Engineer: The target is a homeobox-domain-containing protein from Conidiobolus coronatus.

Target sequence: MNGRLRSRSQSKSFLPRRKRVTTKQLQVLNEQFKKNPFPSIEQRSKLSDILDISAKSIQIWFQNKRQTIRNNY

Starting binder: MSALEIVEEIMRKIAKRYNLPPDGSPDDDYFILEYGKGDQIAVEPNFKDDNEVDIVLRLNKGELDELEYKVLKDLEEEFKKKGFEVFVYPLSQ

Analyst: All structures and outcomes here are computed predictions, untested by experiment.

Engineer: Would you expect the binder mutations D27E, A42L, F47L and F87L to loosen its hold?

Analyst: Yes, the predicted hold loosens greatly. The pose shifts: loop residue 47 trades target Asn64 and Gln67 for Gln59 and Ile60, and Leu87 loses target Tyr73. Binder Ile32 and Glu44 also leave target Phe38, perhaps displaced by the larger Leu42.

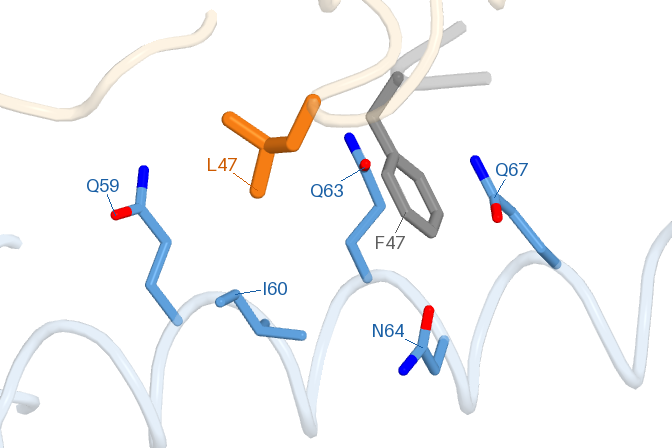
F47L near target Gln59, Gln63 and Gln67, with the old side chain gray, the new one orange and target residues blue. Throughout, dashed lines are the polar contacts of just the one model drawn; the text follows the consensus of the predictions, so the two can differ.

Engineer: Tell me what E44W with R58I does to affinity.

Analyst: It lowers predicted affinity. On the binder's strands, Trp44 packs against target Arg66 but forfeits the salt bridge, and Ile58 cannot hydrogen-bond to the backbone of target Lys34 and Lys35. The pose also moves.

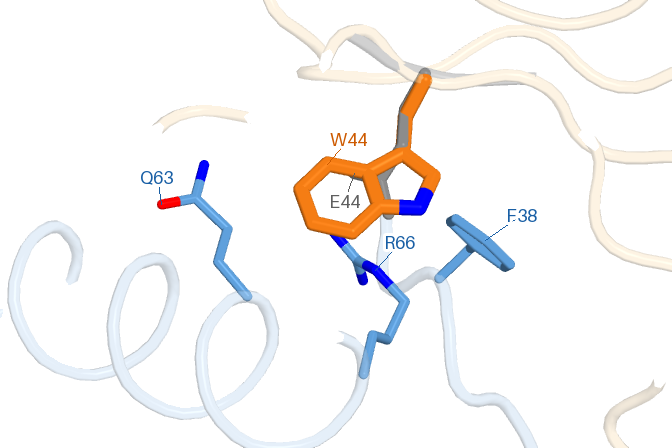
E44W near target Phe38, Gln63 and Arg66, with the old binder overlaid on the new pose.

Engineer: Is F47L with P90H likely to hurt the interaction?

Analyst: No, it probably stays about the same. Leu47 keeps target Gln63 and Gln67, and His90 still lies against target Tyr73. Hydrogen bonds gained and lost may cancel. The starting binder remains the working design.

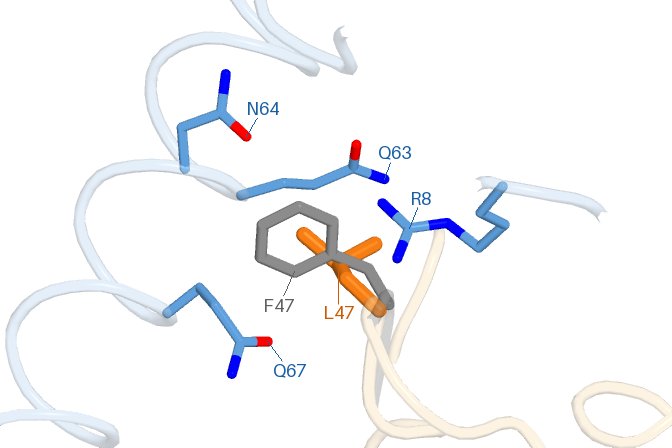
F47L near target Gln63, Asn64 and Gln67, with the old binder overlaid on the new pose.

Engineer: Would D28N, F47L, F87Y and Y89H weaken the hold?

Analyst: Yes, severely in the prediction, with no reliable pose. Binder Tyr89 normally reaches from its strand to target Arg66, Ile69, Arg70 and Tyr73. A smaller histidine may not cover that patch, but any of the four could contribute.

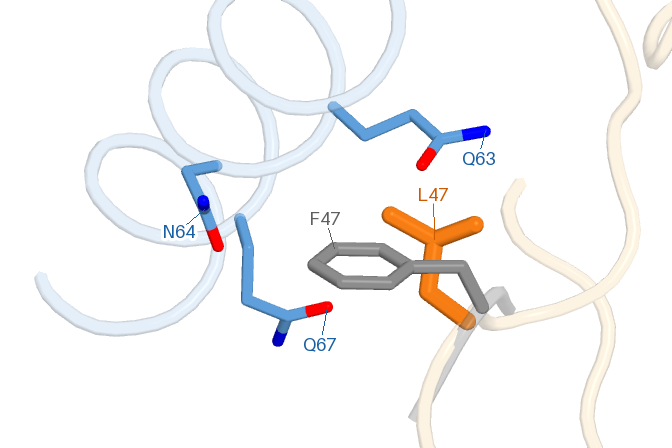
F47L overlaid on the earlier pose, near target Gln63, Asn64 and Gln67.

Engineer: What do E44D and P90I do to affinity?

Analyst: Predicted affinity falls sharply. Asp44 keeps the salt bridge to target Arg66, while Ile90 swaps packing on target Tyr73 for a backbone hydrogen bond. Binder Asp28 loses its bond to target Ile41, but these changes hardly explain so large a drop.

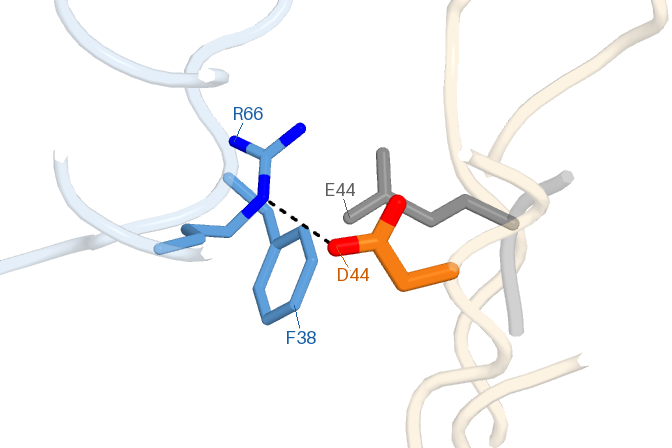
E44D beside target Phe38 and Arg66.

Engineer: Is V56I likely to do harm?

Analyst: Yes, probably a great deal, and no dependable pose emerges. Binder Val56 sits on a strand against target Phe38. One extra carbon is enough, suggesting there is little spare room.

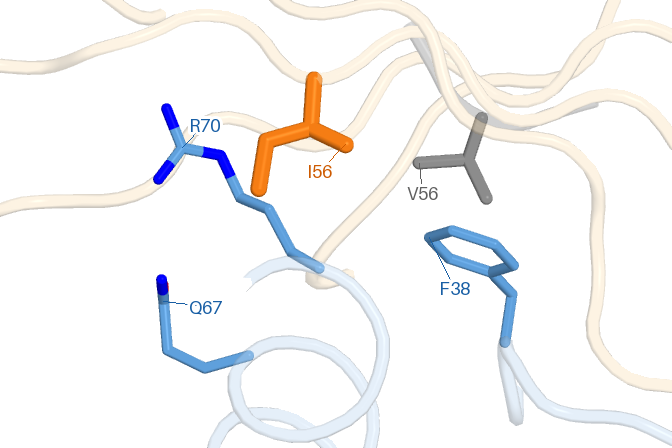
V56I overlaid on the earlier pose, near target Phe38, Gln67 and Arg70.

Engineer: Should R58I with F87V loosen the hold?

Analyst: No, the predicted hold is essentially unchanged. Ile58 gives up arginine's hydrogen bonds but packs against target Phe38, and Val87 keeps target Arg70 while losing Tyr73. The new hydrophobic contact may compensate. Neither mutation is kept.

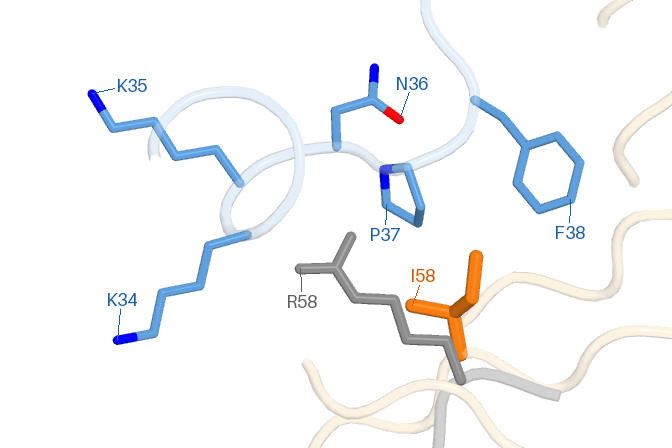
R58I near target Lys34, Lys35, Pro37 and Phe38.

Engineer: Tell me how D29S with Y89W affects affinity.

Analyst: It lowers predicted affinity drastically, leaving the placement uncertain. Binder loop residue Asp29 normally hydrogen-bonds to target Gln59, and Tyr89 to the backbone of target Arg66. Serine may be too short, or tryptophan the wrong shape.

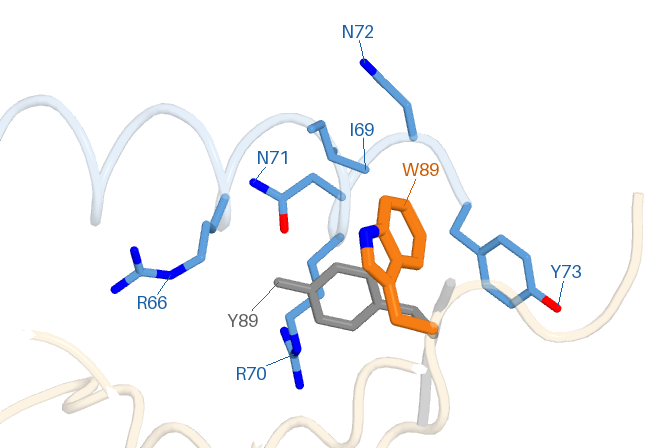
Y89W overlaid on the earlier pose, near target Arg66, Ile69, Arg70 and Tyr73.

Engineer: Are Y30F and L91E likely to hurt?

Analyst: Yes, they likely hurt badly, and no pose is trustworthy. Phe30 lacks the hydroxyl that bonds the binder's loop to the target backbone from Phe38 to Ser40. Glu91 puts a charge where leucine meets the nonpolar target Pro37 and Ile69. Either could be responsible.

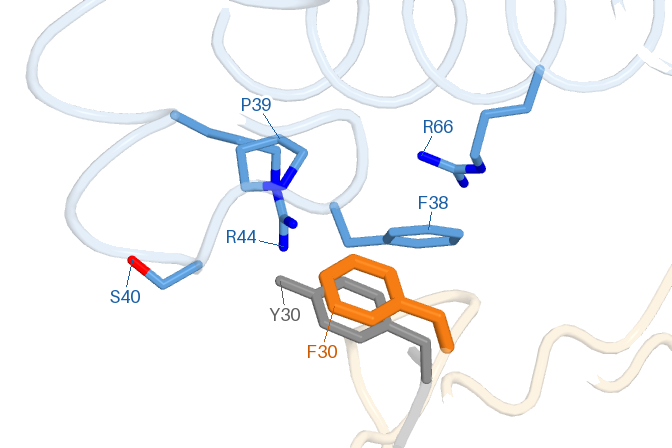
Y30F near target Phe38, Pro39 and Ser40.

Engineer: Would you expect F47H to loosen the hold?

Analyst: No, it is predicted to tighten it. His47 packs only against target Gln63, dropping Asn64 and Gln67, while binder Asp29 gains a hydrogen bond to that same Gln63. A smaller, polar ring may suit this amide-rich helix face. F47H enters the working design.

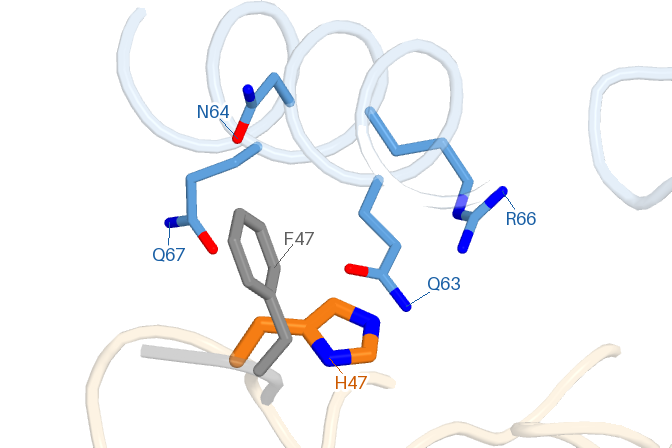
F47H beside target Gln63, Asn64 and Gln67.

Engineer: What do K48Q and E76K do to affinity?

Analyst: They leave predicted affinity about level. Gln48 adds hydrogen bonds to target Gln67 and Asn71, but its loop neighbor Asn46 loses one to Gln67, a possible trade-off. Binder position 76, on a helix, makes no lasting contact. Neither is retained.

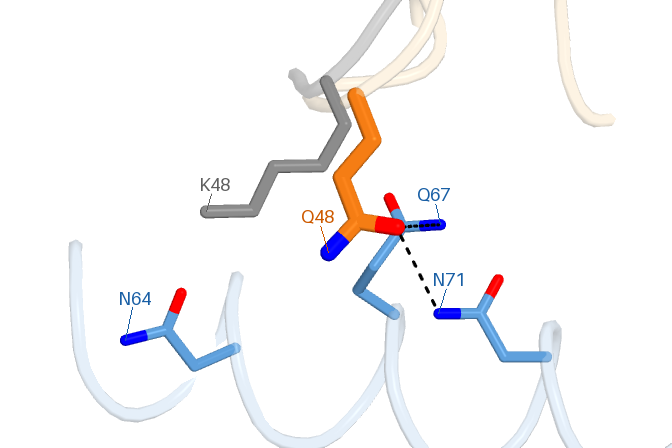
K48Q near target Asn64, Gln67 and Asn71.

Engineer: Are N46D, V56A, R58I and F87V likely to hurt?

Analyst: Yes, they likely do. Asp46 exchanges a hydrogen bond to target Gln67 for a salt bridge to Arg70, and Ala56 offers target Phe38 less surface. The other two were tolerated together earlier, so suspicion falls on these.

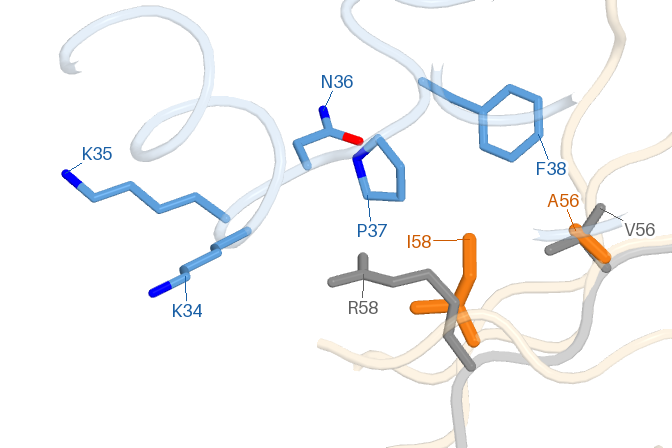
R58I and V56A near target Pro37 and Phe38.

Engineer: Would D28P, N46D, F87E and Y89W loosen the hold?

Analyst: Yes, the modelled hold is far weaker. Pro28 has no backbone NH to donate and loses the bond to target Ile41, while Asp46 only grazes target Gln67. Neither Glu87 nor Trp89 packs against target Tyr73.

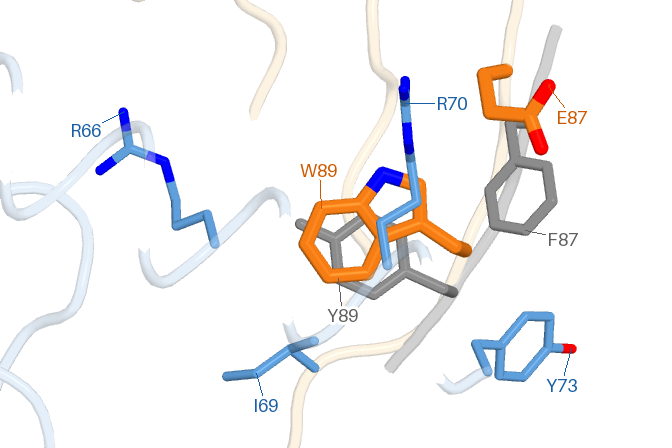
Y89W and F87E near target Arg66, Arg70 and Tyr73.

Engineer: Tell me what P22V, K48Q, Y69K and L91I do to affinity.

Analyst: They raise predicted affinity, and all four join the working design. Ile91 keeps target Pro37 and Ile69 and adds Phe33 and Arg66, while Gln48 still rests on target Gln67. Binder positions 22 and 69 make no sustained contact. Better filling at 91 is plausible, though not isolated.

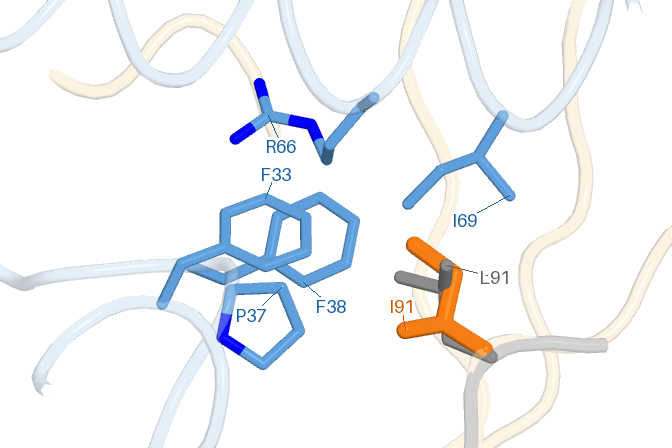
L91I among target Phe33, Pro37, Arg66 and Ile69.

Engineer: Is F87Y with Y89M likely to hurt?

Analyst: Yes, it probably weakens the interaction. Met89 loses tyrosine's hydrogen bond to the target Arg66 backbone and its packing against Ile69. Tyr87 also loses target Tyr73, so both positions cover less of that helix.

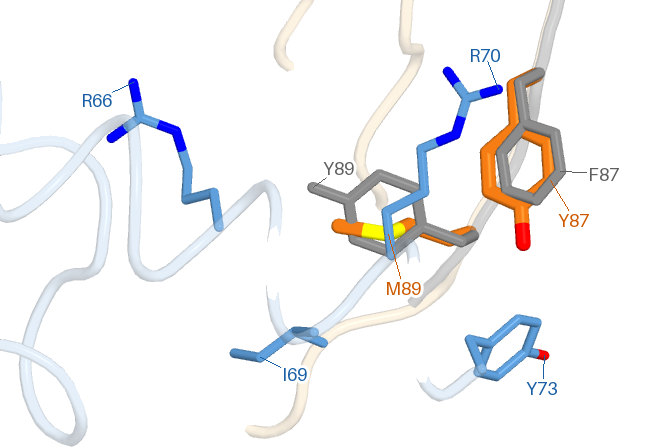
Y89M and F87Y near target Arg66, Ile69, Arg70 and Tyr73.

Engineer: Would you expect Y30F with E44Q to loosen the hold?

Analyst: No, the predicted hold barely changes, and neither is kept. Phe30 sheds its hydrogen bonds but packs on target Pro39 as well as Phe38. Gln44 turns the salt bridge to target Arg66 into a hydrogen bond. This points toward L91E in the earlier collapse, although the background differs.

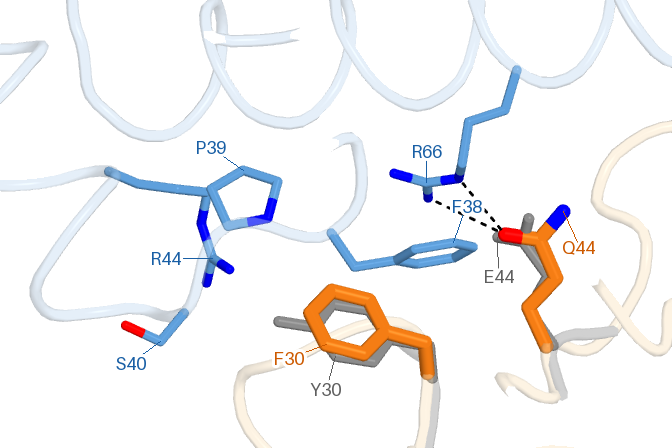
Y30F and E44Q near target Phe38, Pro39 and Arg66.

Engineer: What does Y30F with Q48Y do to affinity?

Analyst: It raises predicted affinity, so both enter the working design. Phe30 again covers target Phe38 and Pro39. Tyr48 keeps the packing on target Gln67 and adds a hydrogen bond to Asn64. Its longer reach may help, but this step cannot separate the two.

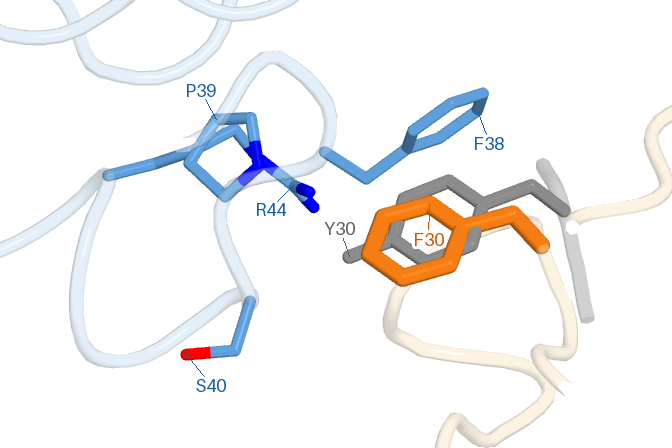
Y30F beside target Phe38, Pro39 and Ser40.

Engineer: Are N46Q and Y89R likely to hurt?

Analyst: Yes, the predicted damage is large. Gln46 preserves the hydrogen bond to target Gln67, but Arg89 loses target Ile69 and the Arg66 backbone bond. Its positive charge may also sit poorly between target Arg66 and Arg70.

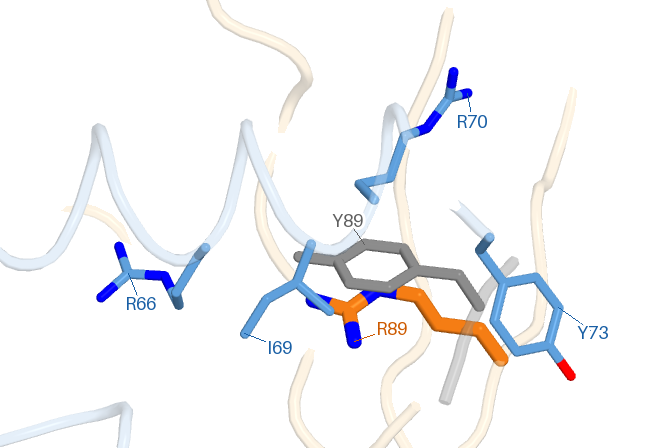
Y89R near target Arg66, Ile69, Arg70 and Tyr73.

Engineer: Would F30M with A42V loosen the hold?

Analyst: Yes, it is predicted to loosen. Met30 keeps target Phe38 but loses Pro39. Val42 still touches Phe38, yet binder Ile32 and Glu44 leave it, as they did with Leu42, hinting at crowding.

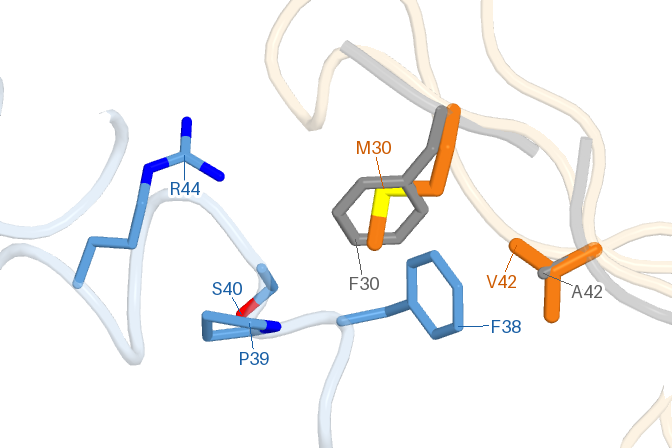
F30M and A42V near target Phe38 and Pro39.

Engineer: Which design comes out best overall?

Analyst: The one carrying P22V, Y30F, F47H, K48Y, Y69K and L91I. It is predicted to bind far better than the start, with a confidently modelled interface.

Final binder: MSALEIVEEIMRKIAKRYNLPVDGSPDDDFFILEYGKGDQIAVEPNHYDDNEVDIVLRLNKGELDELEKKVLKDLEEEFKKKGFEVFVYPISQ

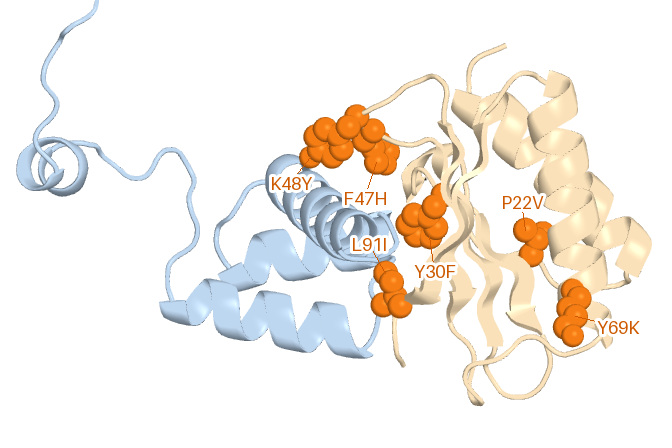
The final complex, with the target pale blue, the binder pale orange and side chains that differ from the start as orange spheres.

Engineer: What does this target want from a binder?

Analyst: The predictions favor a close fit around target Phe38: an aromatic ring at binder position 30, with Ile32, a small Ala42 and Val56. Along the target helix, they favor histidine at 47 and, less certainly, tyrosine at 48, facing Gln63, Asn64 and Gln67. Tyr89 covers target Ile69, Arg70 and Tyr73, with a branched hydrophobic residue at 91 beside it. The best design also keeps Asp28 and Asp29 hydrogen-bonded to target Ile41 and Gln59, and acids at 44, 52 and 54 paired with target Arg66 and Arg70.

They argue most directly against isoleucine at 56. Extra bulk at 42, a negative charge at 91 and every tested replacement of Tyr89 also fare poorly, though always alongside other mutations.